# Designing a minibinder against a bacterial DUF1499 domain-containing protein

Target sequence: MVSSGSGAGVEGLGATENKLAPCPNSPNCVSTQSEAKRHAMEPLPYLQTREASKERILSILKGMRRMEIVTLTESTIHVKFRTALWKFVDDVEFLFDDRTRAVHFRSASRVGYYDFGLNRRRMKEISEKYLEAVEN

Starting binder: QGLSLEEALAKAMEILFKRIEDEDTQEELADMGRRIREDPDALEEVYKLLLKIFEKNPDNPEAQEYLAIARQKYEEQRKANQ

This is the structural model for those sequences.
Amino acid sequence: MVSSGSGAGVEGLGATENKLAPCPNSPNCVSTQSEAKRHAMEPLPYLQTREASKERILSILKGMRRMEIVTLTESTIHVKFRTALWKFVDDVEFLFDDRTRAVHFRSASRVGYYDFGLNRRRMKEISEKYLEAVEN
Amino acid sequence: QGLSLEEALAKAMEILFKRIEDEDTQEELADMGRRIREDPDALEEVYKLLLKIFEKNPDNPEAQEYLAIARQKYEEQRKANQ
């Protein structure tokens, strides 16, 4: 899927009908929908409702540095993180899947090859904060 | 040691990234990693930035081994360009 204003292929877009865009061959991408170990992460369970889950994710994201919301839909969140030094962009997308009551996500750098695990670390931190709410 | 300058820098940065707890330094290292494949002319700038990070974080002998390889490759390139 190509969003308005995106000219360089699907840059962190492509969440359609329970699917996030696949990760490229580069190591700077993680996804809950990838079968490849180098990209794979576990999806998060819903809280009571999709909306409660979505609000919790948004609350966590809003506390993070250099975050900007790109789009919000009923079942998706797309944000970007801009790096401090050279202003590179990482896209983080969430897909709320009512069928499985799971929150899927993808975190990927738009350009470059090496990220040394930054995308994975970011999503691990978000996941840990999110899971604190699930205990209730 | 068959590593290119880029490869040696990437190895040193990767090891350091995993060891350093400071978030700002981690983001800086990851940015440097994004740049070295996008812009080959940036390798000198990345090398010099990495030296500054090592000055502040000297206790990593594995990363220093790769930094030494990068230094050797950088100096070889400078001599070849003279």

All structures and changes in binding described here are computational predictions, not experimental observations.

## The target's T83 to F88 segment and nearby surfaces

With E6W+D31I, the first candidate is predicted to grip the target far worse than the starting design, our current lead. In the lead, binder E6 on helix 1 hydrogen-bonds to target Y114. Binder D31 on helix 2 hydrogen-bonds to target T83 and the backbone of L85 and W86, and also lies against F88. Isoleucine cannot make those bonds, but the candidate has no reliable bound structure, and either mutation could be responsible.

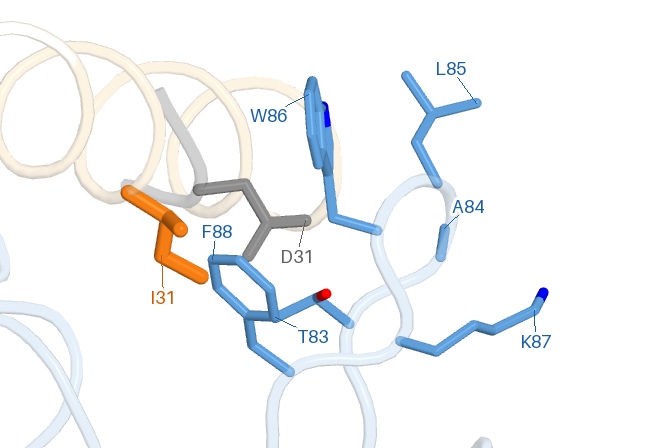
D31I beside target T83 to F88, with the old side chain in gray, the new one in orange and target residues in blue. Each close-up shows one of several predicted models, with close polar atoms joined by dashes; some don't hold up in repeat predictions, and the text doesn't count them.

The D31A mutation alone severely compromises predicted affinity, again leaving no dependable model of the complex. Alanine is small and suits a helix, so crowding is an unlikely cause. More probably, the binder needs the carboxylate that ties it to target T83 and the adjoining loop.

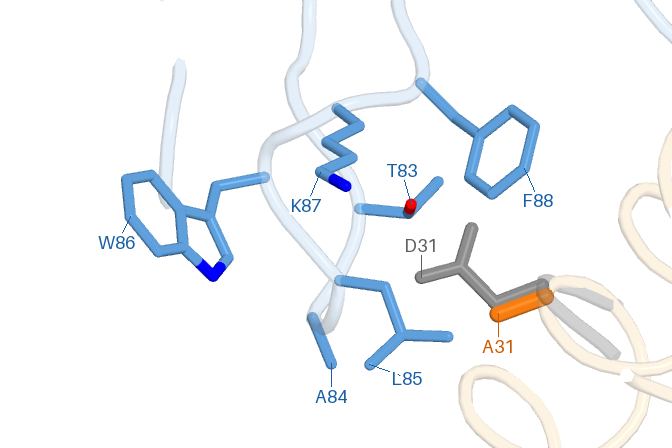
D31A with target residues T83 to F88.

## The surface around target F116 and the neighboring charges

The computed binding call for F17M is no appreciable change, so the lead stays. Binder F17, on helix 1, rests against target F116, G117 and L118, and methionine keeps the first and last of these contacts. Elsewhere, binder A10 reaches target F116, while binder D31 loses its bond to the L85 backbone. A flexible nonpolar chain apparently can stand in for the aromatic ring.

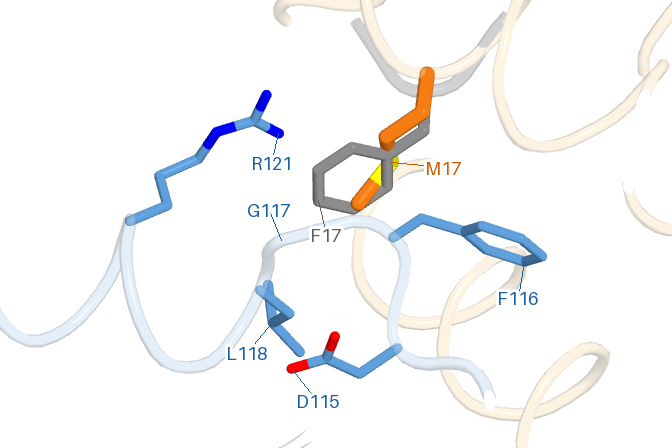
F17M with target residues D115 to L118 and R121.

The A30M+R34Y+E45L variant's predicted binding falls far below the current lead's. In the lead, binder A30 sits against target D115 and L118, and binder E45 on helix 3 touches target W86. Binder R34, on helix 2, lies on target F88, forms a salt bridge with D90 and hydrogen-bonds to S109. Losing that charge pair or crowding position 30 could each be costly, but no trustworthy complex emerges to distinguish them.

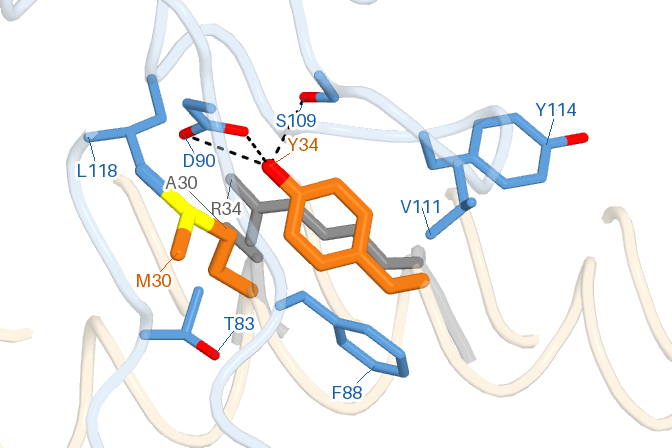
R34Y and A30M among target residues including F88, D90, S109 and L118.

With A10I+F17L, the binder is expected to hold the target far less well. Both helix 1 positions remain nonpolar, yet the model finds no convincing placement. Binder A10 originally touches target Y114, where a branched side chain may not fit, and leucine may lack the reach of F17 toward target F116 and L118. The pair does not separate these possibilities.

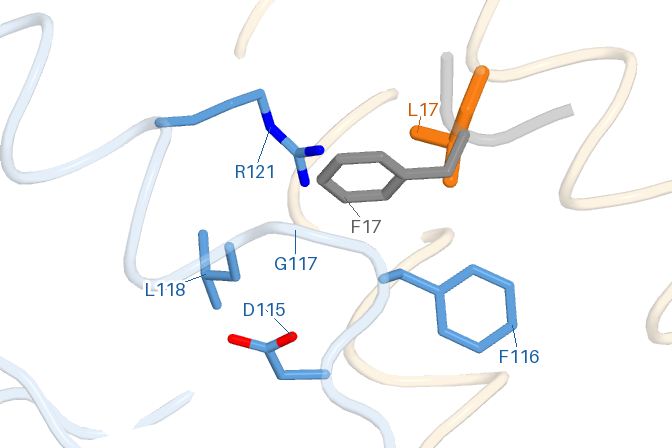
F17L with target residues D115 to L118 and R121.

The M13F+E23D+R34Q mutations sharply reduce predicted affinity, and the binding position becomes uncertain. They enlarge binder M13, which touches target F116 from helix 1, and shorten binder E23, which pairs with target R65 from helix 2. Glutamine at 34 can still donate hydrogen bonds but offers no positive charge to target D90. Any of the three could contribute.

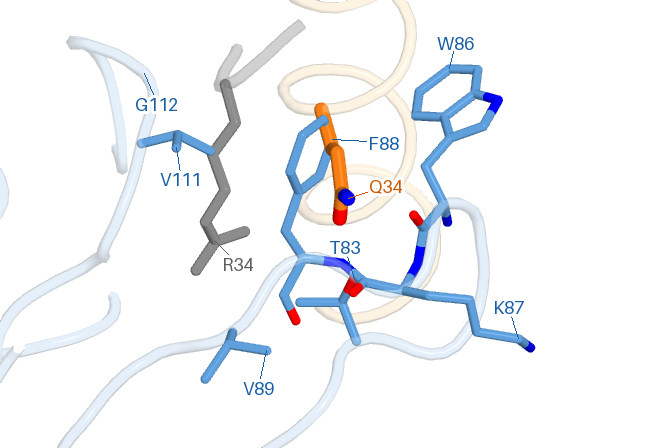
R34Q, with the variant laid onto the earlier design's pose, near target residues including W86, F88 and V111.

For E27M+R34F, the predicted binding call is a large loss, with no credible bound arrangement. Two charges disappear from helix 2: binder E27, which bridges target R65 and R66, and binder R34, which bridges target D90. All three candidates that replace R34 fare badly, suggesting that it matters, although each carries other mutations too.

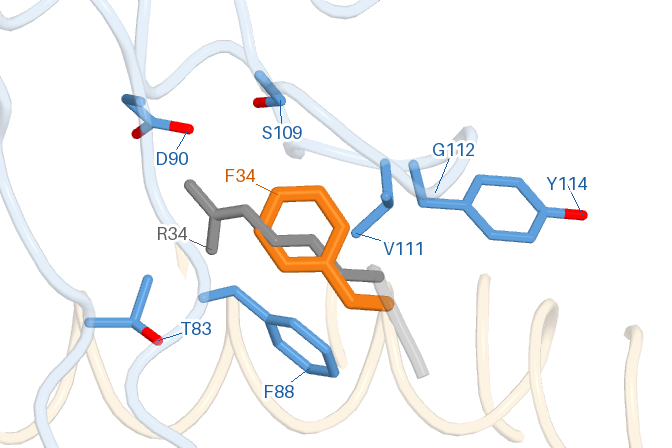
R34F among target residues including F88, D90, S109 and Y114.

The D24Q+Q26L+R37Y variant's modelled binding parallels that of the current lead, which is retained. On helix 2, binder Q24 only grazes target R65, giving up a salt bridge, and L26 still touches target R121 without a hydrogen bond. In the following loop, binder Y37 lies along target G112, Y113 and Y114 but loses arginine's bond to Y114. Binder E23 also switches its salt bridge from target R65 to R121. These polar contacts seem negotiable, though gains may be masking losses.

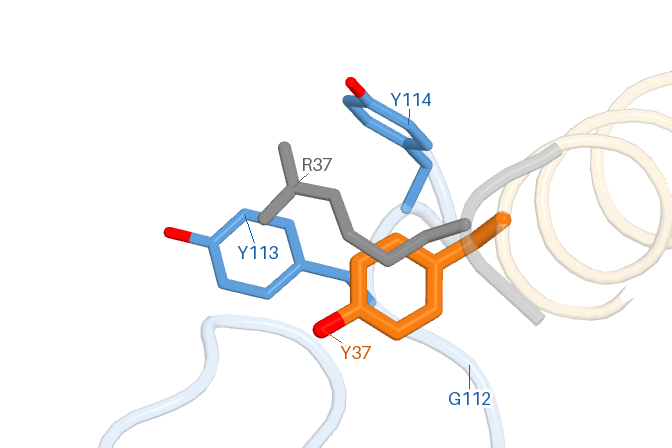
R37Y with target G112, Y113 and Y114.

With F17M+E21D+R35K, the binder is predicted to grip the target better, and this candidate becomes the current lead. Binder M17 touches target F116 and now R121, with which it also forms a backbone hydrogen bond, while binder Q26 loses its own bond to R121. On helix 2, K35 lies against target W86 and F88 as arginine did. Loop position 21 makes no lasting target contact with either acid. Since F17M alone was neutral, the gain seems to need at least one of its companions, but the contacts do not show which.

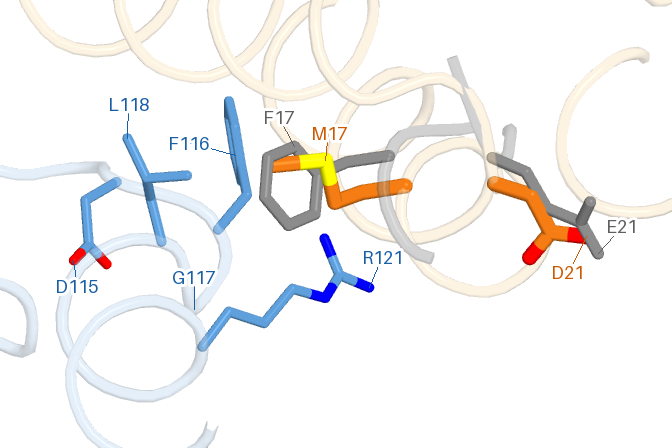
F17M and E21D, with target residues D115 to L118 and R121.

## Helix 2 against target L85 and W86

The D31E+M32Q mutations compromise predicted affinity, and the lead is unchanged. Binder E31 keeps the hydrogen bond to target T83 and adds contacts with L85 and F88, so the longer acid can occupy this site. Binder Q32, however, gives up methionine's contact with target W86, and binder E27 loses its salt bridge to target R65. Uncovering the tryptophan is a plausible cost, though the longer acid may share the blame.

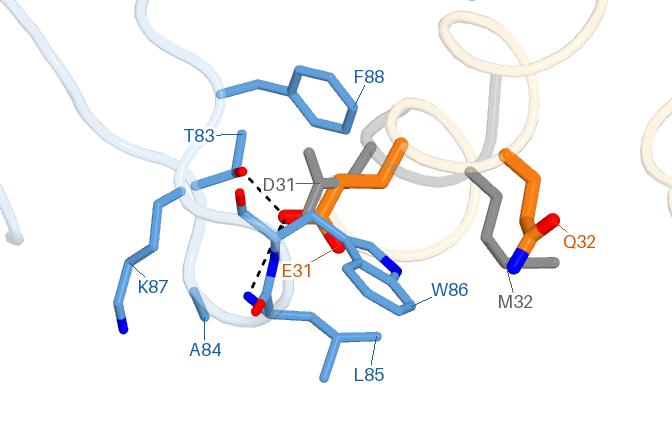
D31E and M32Q with target residues T83 to F88.

The computed binding call for E28F is a large loss. Binder E28 only brushes target L85, whereas phenylalanine settles against it, seemingly a good nonpolar match. Binder R37 loses its packing against target Y114, but these small changes hardly explain so large a drop. An added contact does not guarantee a better design.

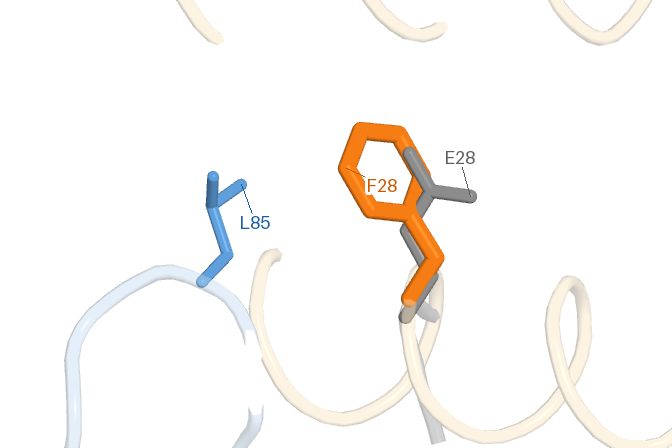
E28F with target L85.

The M13A+E28F variant's predicted binding outperforms the current lead's, and it takes over as lead. Binder F28 again meets target L85, and A13 still touches target F116 despite its smaller size. Binder L29 now reaches F116 too, I20 gains a backbone hydrogen bond with target R121, and E27 touches target T83. Binder D31 loses its bond to the W86 backbone.

This candidate differs from the previous one only by M13A, so alanine makes the difference when F28 is present. Perhaps the smaller side chain lets the helices close around target F116. M13A is not tested alone, so whether F28 contributes remains open.

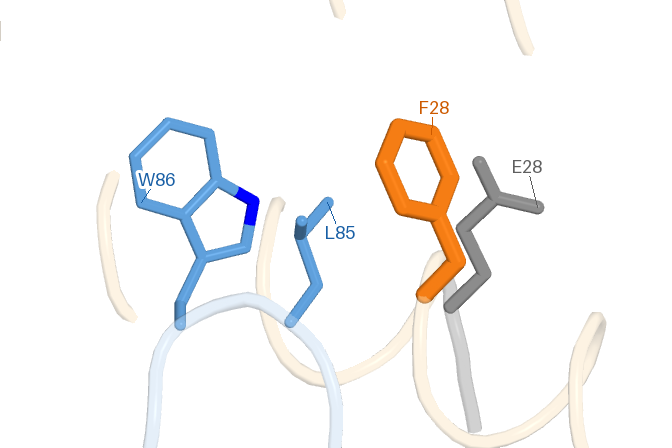
E28F with target L85 and W86.

## The target's Y114 and F116 rings and their surroundings

With A10K, the binder is predicted to grip the target far worse, and it has no well-defined bound position. In the current lead, binder A10 nestles against both target Y114 and F116. A long, charged lysine probably finds neither room nor a partner there. The earlier result with A10I+F17L is also consistent with a need for a small residue.

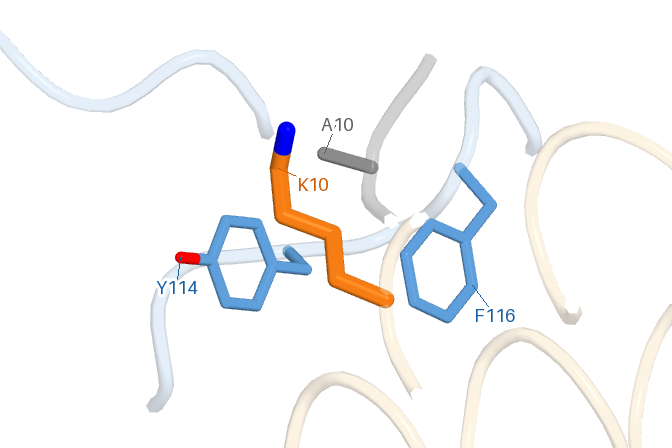
A10K with target Y114 and F116.

The E6I mutation boosts predicted affinity and is carried forward in a new lead. Binder E6 both touches and hydrogen-bonds to target Y114, while isoleucine keeps only the packing. Binder M17 also gains contacts with target L118 and R121, and I36 with target F116. An exposed hydrogen bond competes with water, so covering the ring with a compact nonpolar group may be worth more. The earlier E6W says little about this, because it came with the loss of D31.

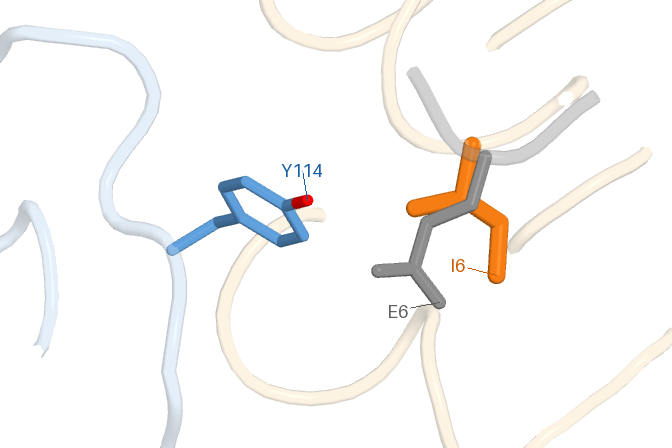
E6I with target Y114.

For K35R+E38Q, the modelled binding call is essentially no change, and the lead stands. Binder K35 now touches only target F88, and arginine adds back W86 without evident benefit. Loop position 38 has no persistent target contact as either glutamate or glutamine. Either long basic residue appears acceptable at 35.

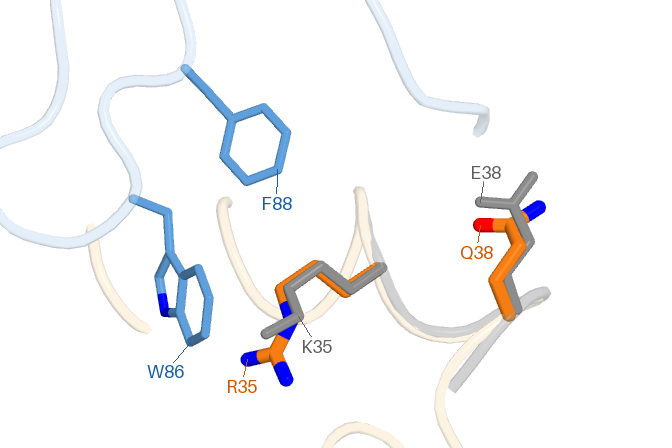
K35R and E38Q with target W86 and F88.

## The target's R121 side and the T83 pocket

The M17E+E23P+R37L variant is predicted to underperform the current lead by a wide margin. Binder E17 gains a salt bridge to target R121 but abandons F116 and L118. Binder P23 loses the salt bridge to target R65, and L37 touches target Y114 and F116 in place of Y113 and Y114. The whole binder shifts, pulling I6 and A10 off target Y114. The new charge pair seems poor compensation for the lost packing, although no single mutation can be blamed.

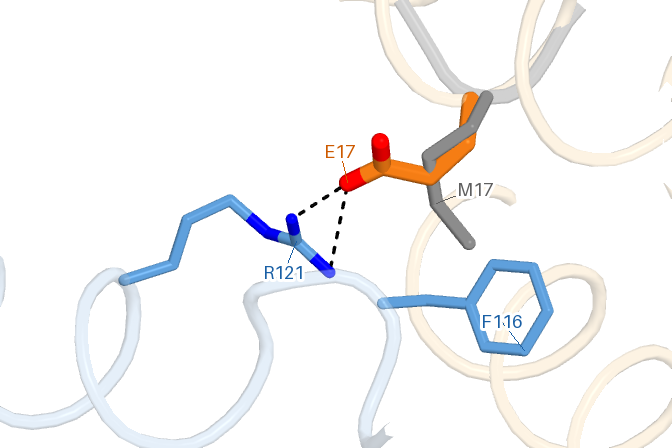
M17E with target F116 and R121, with the old binder laid onto the new pose.

With M17E+D31E+V46A, the binder is expected to grip the target far worse, and no reliable complex is obtained. In the lead, binder M17 and V46, the latter on helix 3, both touch target F116. Charging one and shortening the other probably weakens the nonpolar enclosure of that ring. Lengthening binder D31 may also disturb its fit at target T83, but the effects cannot be separated.

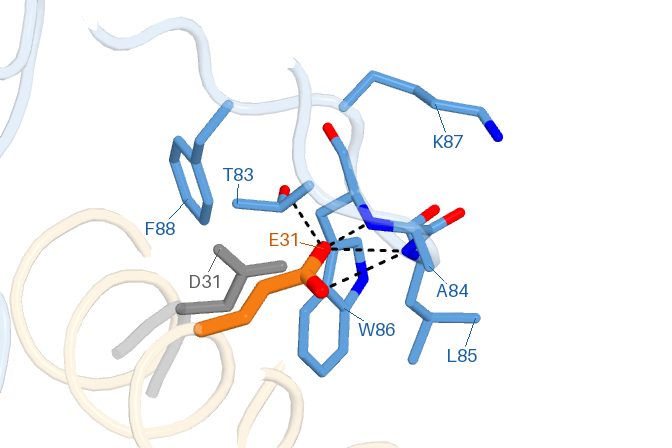
D31E with target residues T83 to F88.

## What the target asks of a binder

The best design overall is the lead established by E6I. It carries E6I+M13A+F17M+E21D+E28F+R35K, has a confidently modelled interface, and is predicted to bind far better than the starting design.

Its sequence: QGLSLIEALAKAAEILMKRIDDEDTQEFLADMGRKIREDPDALEEVYKLLLKIFEKNPDNPEAQEYLAIARQKYEEQRKANQ

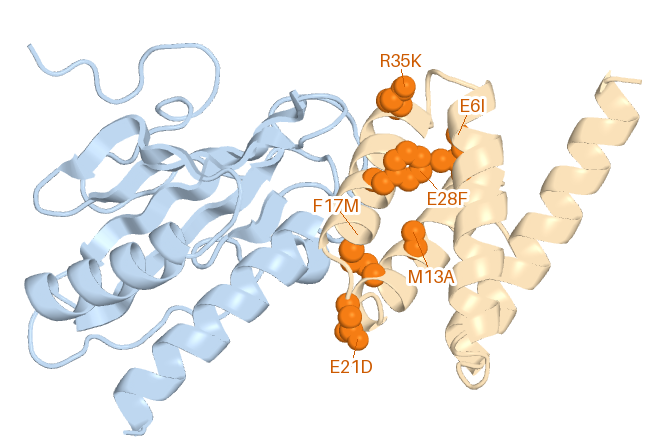
The whole final complex, with the target in pale blue, the binder in pale orange and side chains that differ from the start as orange spheres.

The predictions favor a fitted nonpolar surface around target Y114 and F116. Isoleucine suits binder position 6, and alanine suits 10 and, alongside F28, 13. M17, L29, I36 and V46 complete the enclosure of F116. Binder M32 covers target W86, while F28 meets target L85 but is favorable only in the company of A13.

They also favor keeping two charged residues on helix 2: D31, hydrogen-bonded to target T83, and R34, paired with target D90 and bonded to S109. The evidence for D31 is direct, whereas that for R34 comes from combined mutations. Acids at binder positions 23 and 27 complement target R65 and R66, and positions 24, 26, 35, 37 and 38 appear more tolerant.

On these predictions, avoid nonpolar replacements for D31 and larger or charged residues at position 10. Be wary, too, of removing R34, placing an acid at 17, or trading nonpolar cover of the target's aromatic rings for extra polar contacts.